The target is a carbohydrate kinase PfkB domain-containing protein from Planctomycetota.

Target sequence: MTRDHLQRILDALPGKTIGLIGDLFLDRYLEIDPALDEPSIETGLTAYQVTRVRSVPGALGTVMNNLVALGVGRIIPITLIGDDGEGYELRQALAAQLPIVTHAVRDRSQGRTPTYTKPLRISPNGPPVELNRLDIKNRQPTPPADEQLMIDALEQLWPTLDALMVLDQVSEPNCGVITTRVRQRISELASENPERFVLADSRELFSEFRDMAIKPNRREALSHVPEGTDFDSALRMMSLRSGGLVFGTDSEQGIRLVTRDGTLTVVPGYPVTGPIDPVGAGDSTSAGILCGMAVGATPEQAAALGNLVASITVQQIGTTGTATPEQVLARWDEVTARNSS

Starting minibinder: DDEFREAFIELFRKFSNGDDDDGDEQLEDFLRMFLAFLRRLRASDGDDDLAEEFLRIFLKYFRFEVKDYIDDDGFEFVKEFFEEVFEKFRRRR

Co-folded model of the target and the binder:
């Protein structure tokens, strides 16, 4: 990939539409000031005083934040949230970002907005201390009517999409957006339209995605194959079942790309010196891959863009991070100058 | 090719558990894996080490995937079929 080609990829993004079907969570941060601690008369425990609440879209939201920063022209989440206060916060956060089109963000008929609440004790003398996380999860199967809402929205929007992200982040079977039924419909659309790029990321169910690209990390790939299988072989095995590209991620080592014919190509990462925050790096990688493929780059070039974006966002301590086109070009110049030294 | 397709389908149906609806969905998955294996054999043209690696990977993974549908005895017949297919690709050289 050359600098001129990277520039052309980035310049094309405002004309592209990327759909995302999958799980949308609320990540809520409760910042506690220890200087304001009070005793609870009823329990004898400390009552913590929250002085700042921060809420951000998680899971699918992290991918969308990266796509917004990269300059994608239209971003269309297809997802279910709760008719609750957490759902209101999500809708508000999404509506604040102009490229995001929210008419396929639908209310669940039962259950709540999945929410991860992280209490943080803030100290001027050190890093924040994270207390026990409080999780709101749905543990009942997604109702068939809600599944149908997702399928209908996907079918209506499909002709307008340059690429689709599929994000399966709910471990409880059939309790999220990517149920067995929804996944089967996505596979049918992908099979019927092999030129349309579809990328799936899943916590535990990579073997269930067919006729589309998948992006397992090292641990995820090894968990889907016989014990004792090396990483390269594991990726080749997974590609036999999925029938699409496999983007095997390996942290700073980059991506091992496996094509349908079993050819394996190593796309090197861009190592970072100094402190890193790897939270969200996988979603940054997914965003870069989606952008490259949406504009017609090769899978190798898309993987390189994913590595490049992730190398920027991991340097943003305390956040999942984003990268603008200007930051991507600056990072490219930095890493290519370093190699030519 | 079509001959290998038909032979695989016949062999799988002979040794699999017999649930017609579920069996058809599983057959399609395993047929896709077999066709992917054939694609890899064609792509490995002239590289015997790579072709043998693809056979080893395919046999190991296919056994892992079919374990609930084909017992060990049935798998030995399926394995022999895959090895015969592999040898036919090698002989074309």
């Amino acid at each position: 990939m050359t600098r001129d080609h990277l520039q052309r990829i980035l310049d094309a993004l405002p004309g592209k539409t990327i759909g995302l079907i999958g799980d949308l969570f609320l990540d809520r941060y409760l910042e506690i000031d220890p200087a304001l601690d009070e005793p609870s008369i009823e329990t004898g425990l400390t009552a913590y005083q929250v002085t700042r609440v921060r809420s951000v879209p998680g899971a699918l939201g992290t991918v969308m934040n990266n796509l917004v920063a990269l300059g994608v022209g239209r971003i269309i989440p297809i997802t279910l949230i709760g008719d609750d206060g957490e759902g209101y916060e999500l809708r508000q956060a999404l509506a604040a970002q102009l490229p995001i089109v929210t008419h396929a963000v639908r209310d669940r008929s039962q259950g709540r907005t999945p929410t991860y609440t992280k209490p943080l004790r803030i100290s001027p003398n050190g890093p924040p201390v994270e207390l026990n996380r409080l999780d709101i999860k749905n543990r009942q199967p997604t109702p068939p009517a809600d599944e149908q809402l997702m399928i209908d929205a996907l079918e209506q929007l499909w002709p307008t999409l340059d690429a689709l992200m599929v994000l399966d982040q709910v471990s409880e079977p059939n309790c999220g957006v990517i149920t067995t039924r929804v996944r089967q419909r996505i596979s049918e659309l992908a099979s019927e339209n092999p030129e349309r790029f579809v990328l799936a990321d899943s916590r535990e169910l990579f073997s269930e995605f067919r006729d589309m690209a998948i992006k397992p990390n090292r641990r995820e790939a090894l968990s889907h194959v016989p014990e004792g299988t090396d990483f390269d072989s594991a990726l080749r095995m997974m590609s036999l079942r999925s029938g699409g590209l496999v983007f095997g991620t390996d942290s700073e080592q980059g991506i091992r790309l496996v094509t349908r014919d079993g050819t394996l190509t190593v796309v090197p990462g861009y190592p970072v010196t100094g402190p890193i925050d790897p939270v969200g790096a996988g979603d940054s990688t997914s965003a870069g891959i989606l952008c490259g493929m949406a504009v017609g780059a090769t899978p190798e070039q898309a993987a390189a863009l994913g590595n490049l974006v992730a190398s920027i966002t991991v340097q943003q301590i305390g956040t999942t991070g984003t990268a603008t086109p200007e930051q991507v070009l600056a990072r490219w110049d930095e890493v290519t100058a370093r190699n030519s030294s | 090719d079509d001959e290998f397709r038909e032979a695989f389908i016949e062999l799988f149906r002979k040794f699999s558990n017999g649930d017609d609806d579920d069996g058809d969905e599983q057959l399609e998955d395993f047929l896709r894996m077999f066709l992917a294996f054939l694609r890899r054999l064609r792509a490995s043209d002239g590289d015997d080490d790579l072709a043998e690696e693809f056979l080893r990977i395919f046999l190991k993974y296919f056994r892992f995937e079919v374990k609930d549908y084909i017992d060990d005895d049935g798998f030995e017949f399926v394995k022999e079929f895959f090895e015969e297919v592999f040898e036919k690709f090698r002989r074309r050289r």

Every structure and outcome here is computed, and none has been measured in a laboratory.

We begin with R40->F/E80->A. The binder's R40, on helix 2, hydrogen-bonds to the target's S239 and the backbone of R236, and lies against L240, D261 and G262. Its E80, on helix 4, has no lasting contact with the target. The result is a predicted loss. F40 rests against the target's R236, L240, D261 and G262 but cannot make the hydrogen bonds, while A80 stays out of contact. Those bonds may matter in this setting, or the distant replacement may affect the binder itself. We keep the start as the parent sequence, the best so far, on which the next design is built.

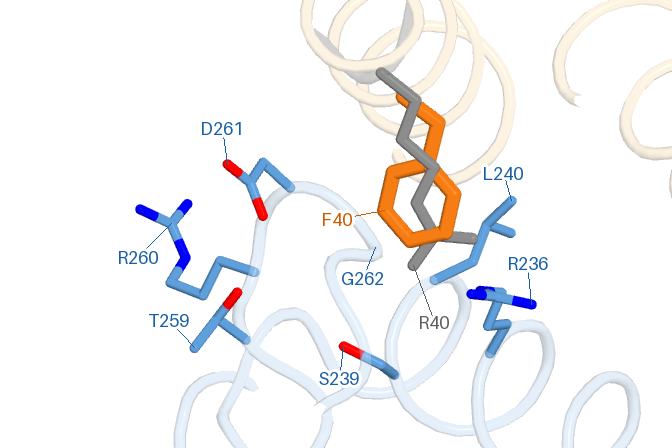
R40->F near the target's R236, S239, L240, D261 and G262, with the old side chain gray, the new one orange and target residues blue. Throughout, dashed lines are the polar contacts of just the one model drawn; the text counts only contacts that most of the models share.

Next comes R32->K/R40->S. The binder's R32 forms a salt bridge with the target's D211, close to the like-charged R210, and R40 makes the contacts we just saw. This gives a large predicted loss. The model cannot place the binder reliably, so there are no new contacts to read. Lysine keeps the charge with less reach, and serine removes most of a long side chain. Either could be responsible.

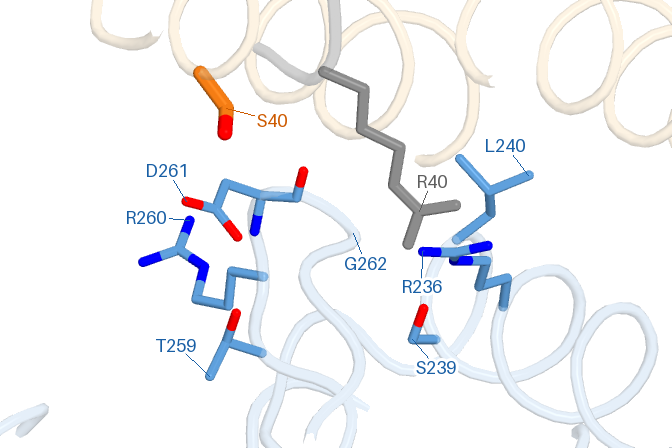
R40->S, overlaid on the parent's pose, near the target's R236, S239, L240 and D261.

With Y61->F/F64->I we move to helix 3. The binder's Y61 lies against the target's M237, L240 and R241, and F64 against V225 and P226. The predicted loss is large, and the binder's position is again uncertain. One replacement removes a hydroxyl, and the other trades a flat ring for a shorter, branched chain. Isoleucine may cover the valine and proline poorly, though this pair cannot establish that.

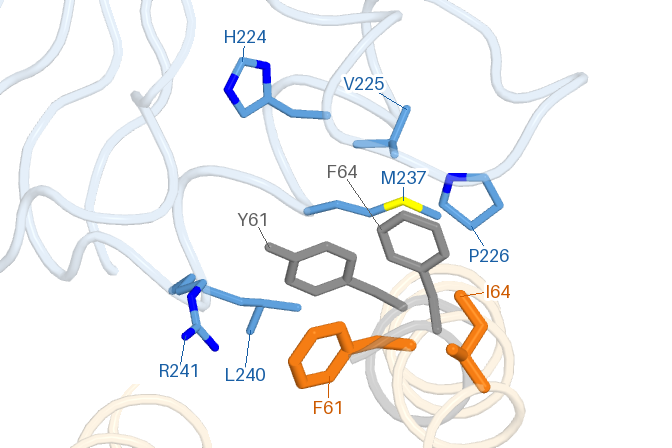
Y61->F/F64->I, overlaid on the parent's pose, with the target's V225, P226, M237, L240 and R241.

Now consider A43->T/F64->W. The binder's small A43 touches the target's D261, while F64 covers V225 and P226. We get a large predicted loss. W64 keeps both partners and adds the target's H224, but T43 has no lasting contact. The binder's A36 leaves L240 and its R39 leaves R260, while M33 settles against L240 and R241, and R32 hydrogen-bonds to the R241 backbone. Helix 2 seems to shift, perhaps because branched threonine fits poorly where alanine sat.

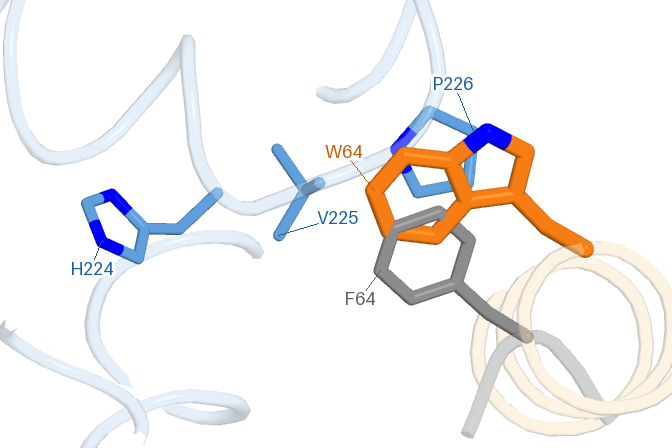
F64->W beside the target's H224, V225 and P226.

The pair F30->M/L50->R changes two binder residues at the margin: F30 only grazes the target's R241, and L50 only grazes R236. A large predicted loss follows. M30 remains marginal and R50 makes no lasting contact. The binder's A36 and R39 again lose their partners, as M33 moves against the target's M237, L240 and R241. The original hydrophobic side chains may help hold the binder's helices in place, an effect that target contacts alone would not reveal.

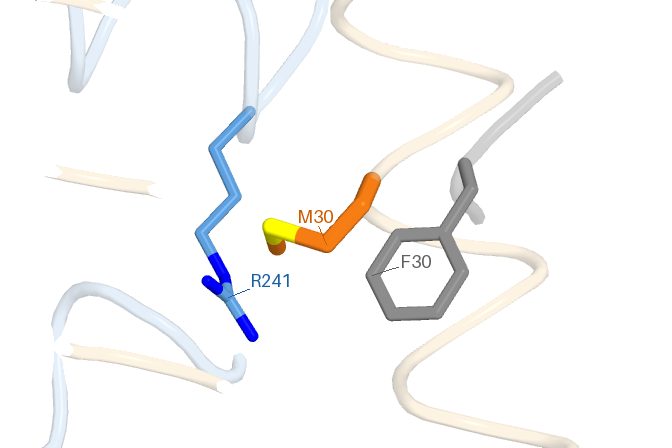
F30->M beside the target's R241.

In R40->K/F64->I, we replace the binder arginine that bonds to the target's R236 and S239, and the ring that covers V225 and P226. The design suffers a large predicted loss, with no dependable placement. Lysine offers fewer hydrogen-bond donors than arginine. However, both designs carrying I64 have now lost their placement, which casts suspicion on the isoleucine without isolating it.

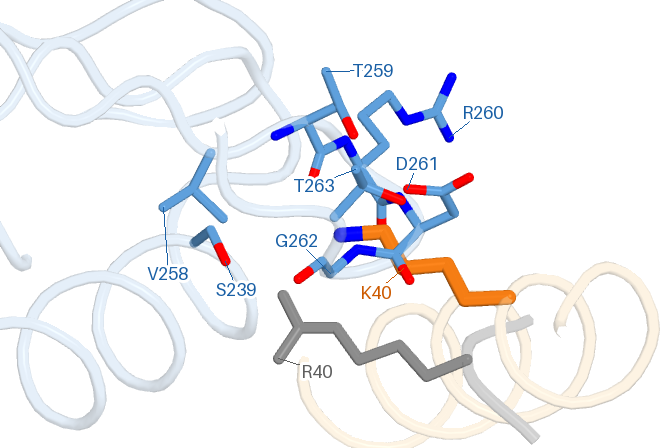
R40->K, overlaid on the parent's pose, near the target's S239, R260, D261 and G262.

R39->Q/A43->R involves neighboring turns of helix 2. The binder's R39 lies against the target's R260 despite their like charges, and A43 touches D261. Here the predicted loss is large. Removing a repulsion and offering an arginine to an aspartate sounds attractive, yet the model finds no reliable arrangement. Position 43 may lack room for arginine, or R39 may contribute more than its charge suggests.

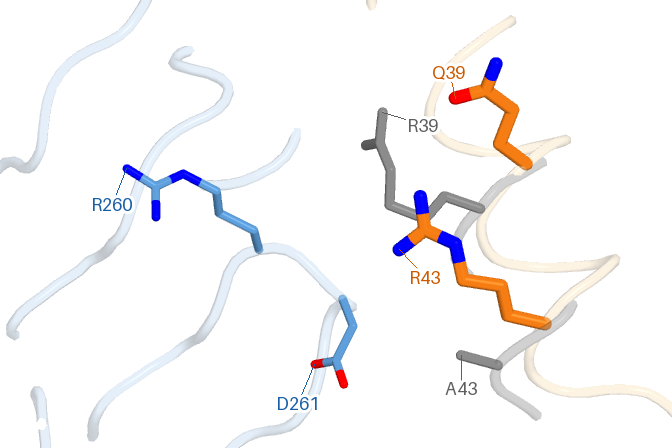
R39->Q/A43->R beside the target's R260 and D261.

Take K60->T/F64->W. The binder's K60 runs along the target's P226 and M237 and hydrogen-bonds to T229, with F64 nearby on V225 and P226. The prediction is essentially unchanged, and the parent sequence stays. T60 keeps only M237, while W64 again extends to H224. The larger ring may compensate for the shorter side chain, or neither replacement may matter much. Either way, tryptophan can be accommodated, which points toward T43 in the earlier pairing.

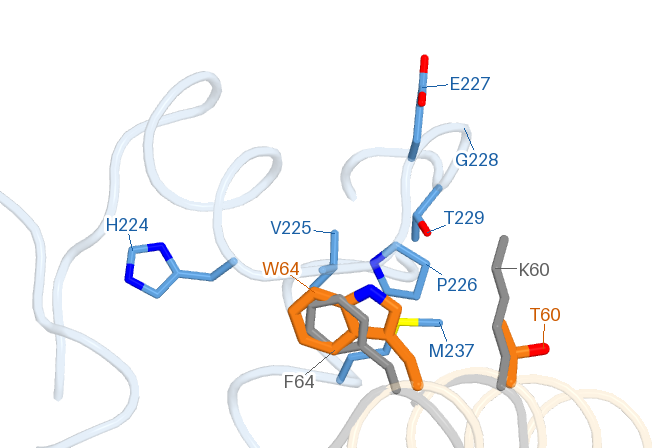
K60->T/F64->W with the target's H224, V225, P226, T229 and M237.

We turn to F30->W/A36->K. The binder's F30 just brushes the target's R241, and A36 sits against L240. This comes out as a predicted loss. W30 has no lasting contact, K36 touches the target's L240 and G243, and the binder's R39 parts from R260. A long, charged side chain may keep helix 2 from lying close to the leucine, although the tryptophan could also disturb it.

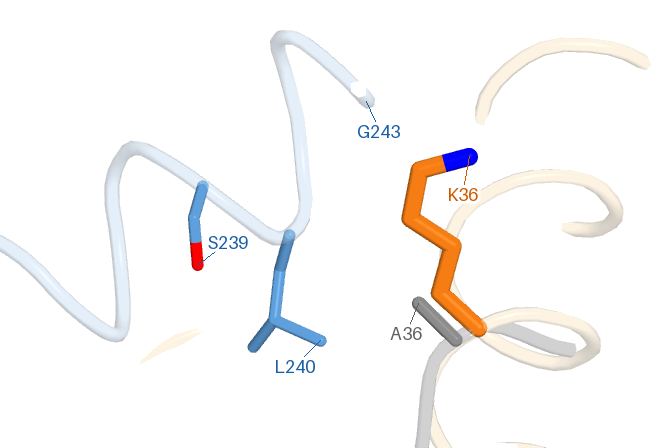
A36->K near the target's S239, L240 and G243.

Then we have I57->W/K60->V. The binder's I57 nestles against the target's S233, R236 and M237, while K60 contacts P226, T229 and M237. A large predicted loss results, and the binder cannot be placed with confidence. Since a short, branched threonine was tolerated at 60, albeit alongside W64, the likelier cause is a tryptophan too bulky for the space against the target's helix.

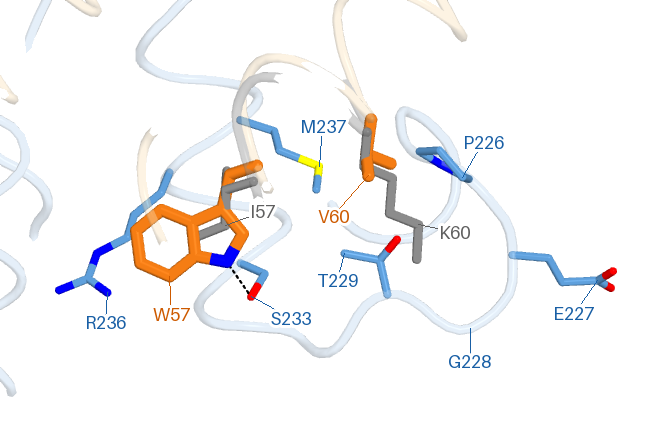
I57->W/K60->V with the target's P226, T229, S233, R236 and M237.

F58->L/F64->M exchanges two binder rings, F58 on the target's L240 and F64 on V225 and P226. The outcome is a predicted loss. Both new side chains keep those partners, but the binder's M33 and F37 move onto L240, M33 also meets R241, and A36 and R39 lose their contacts. Aromatic bulk at one or both positions may support the original seating of the helices.

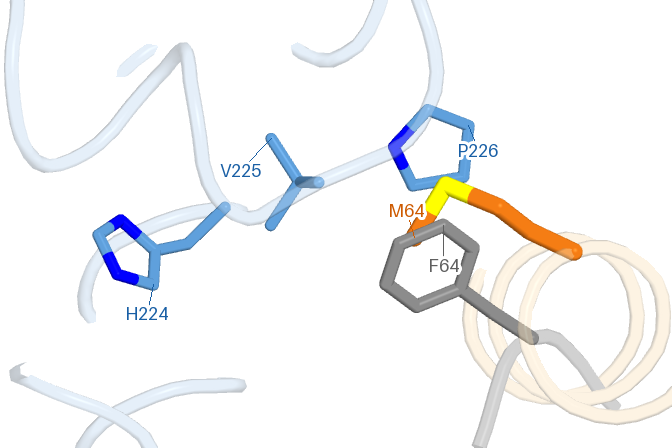
F64->M beside the target's H224, V225 and P226.

In L50->E/F64->W, the binder's L50 starts out skimming the target's R236, with F64 on V225 and P226. We see a predicted loss. E50 forms no lasting contact, let alone a salt bridge with R236. W64 adds H224, and helix 2 rearranges its contacts as in the previous design. Because W64 was tolerated elsewhere, and both designs with a charge at 50 have lost ground, that position probably prefers a hydrophobic residue.

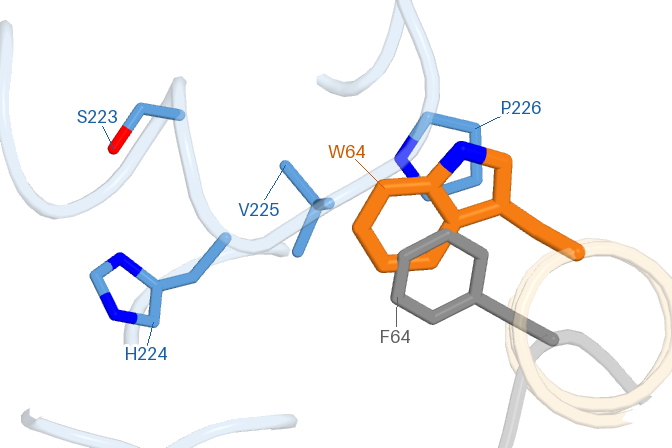
F64->W near the target's S223, H224, V225 and P226.

R39->L/E53->L removes two binder charges: R39 beside the target's R260, and E53, which only brushes S233. The predicted loss is large, leaving no trustworthy placement. Both designs that replace R39 have ended this way, so its long side chain may be useful despite the neighboring positive charge. A contribution from L53 cannot be excluded.

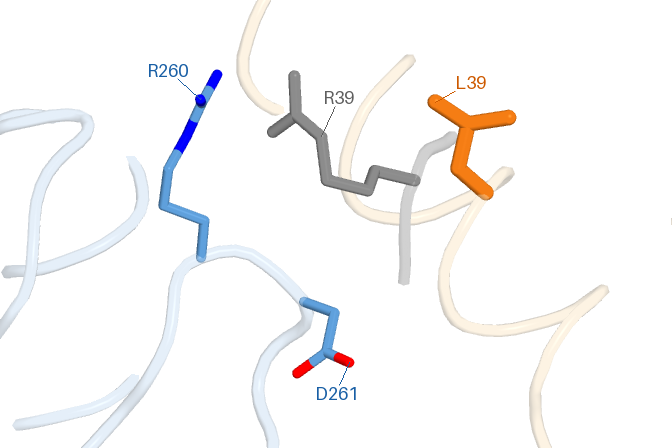
R39->L, overlaid on the parent's pose, beside the target's R260 and D261.

Our next design is E53->M/F54->H. The binder's E53 makes its glancing contact with the target's S233, and F54 lies against R236 and G262. This brings a predicted gain. M53 now rests on R236, while H54 touches only G262. Flexible methionine plausibly suits the nonpolar stem of the arginine, taking over from phenylalanine, though we cannot divide the credit. Both replacements enter the parent sequence.

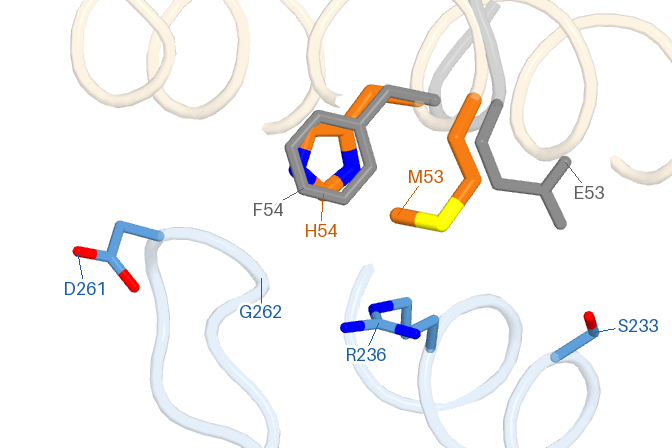
E53->M/F54->H with the target's S233, R236, D261 and G262.

On that background we try R40->F/Y61->F. The binder's R40 bonds to the target's S239 and the R236 backbone and lies against L240, D261 and G262, while Y61 covers M237, L240 and R241. The pair yields a predicted gain, and both replacements are kept. F40 retains L240, D261 and G262, and F61 retains all of tyrosine's partners. The binder's R39 gains a hydrogen bond to the R260 backbone, while H54 leaves G262 and F64 loses a contact that it had with H224 in the parent sequence.

Each replacement appeared earlier in a losing pair, so context matters. Perhaps F40 fits better with M53 and H54 nearby, or perhaps the earlier partners, A80 and I64, caused those losses. The contacts do not settle it.

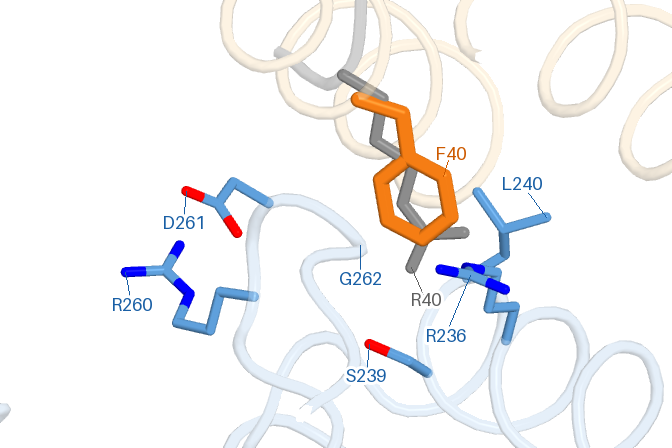
R40->F near the target's R236, S239, L240, R260, D261 and G262.

That design is the best overall, a predicted gain over the start with a confidently modelled interface, and it carries R40->F/E53->M/F54->H/Y61->F.

Final sequence: DDEFREAFIELFRKFSNGDDDDGDEQLEDFLRMFLAFLRFLRASDGDDDLAEMHLRIFLKFFRFEVKDYIDDDGFEFVKEFFEEVFEKFRRRR

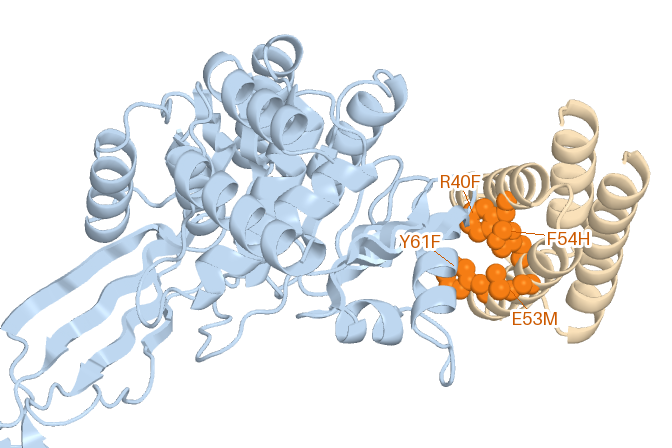
The final complex, with the target pale blue, the binder pale orange and the side chains that differ from the start as orange spheres.

So what does this target want? The predictions favor a largely hydrophobic face against its helical residues R236, M237, L240 and R241. The binder supplies small A36, aliphatic M53 and I57, and aromatic F40, F58 and F61. A ring at binder position 64 covers the target's V225 and P226, with tryptophan tolerated in one pairing. Around this face, the binder's D29, R32 and E65 form salt bridges with the target's R210, D211 and R241, respectively, while R39 and small A43 meet the loop at R260 and D261.

The predictions also favor keeping the binder's F30 and L50, although they hardly touch the target. They argue against larger side chains at 36, 43 and 57, a charge at 50, nonaromatic residues at 58 and 64, and removing R39. Because every replacement came in a pair, these preferences remain inferences about combinations.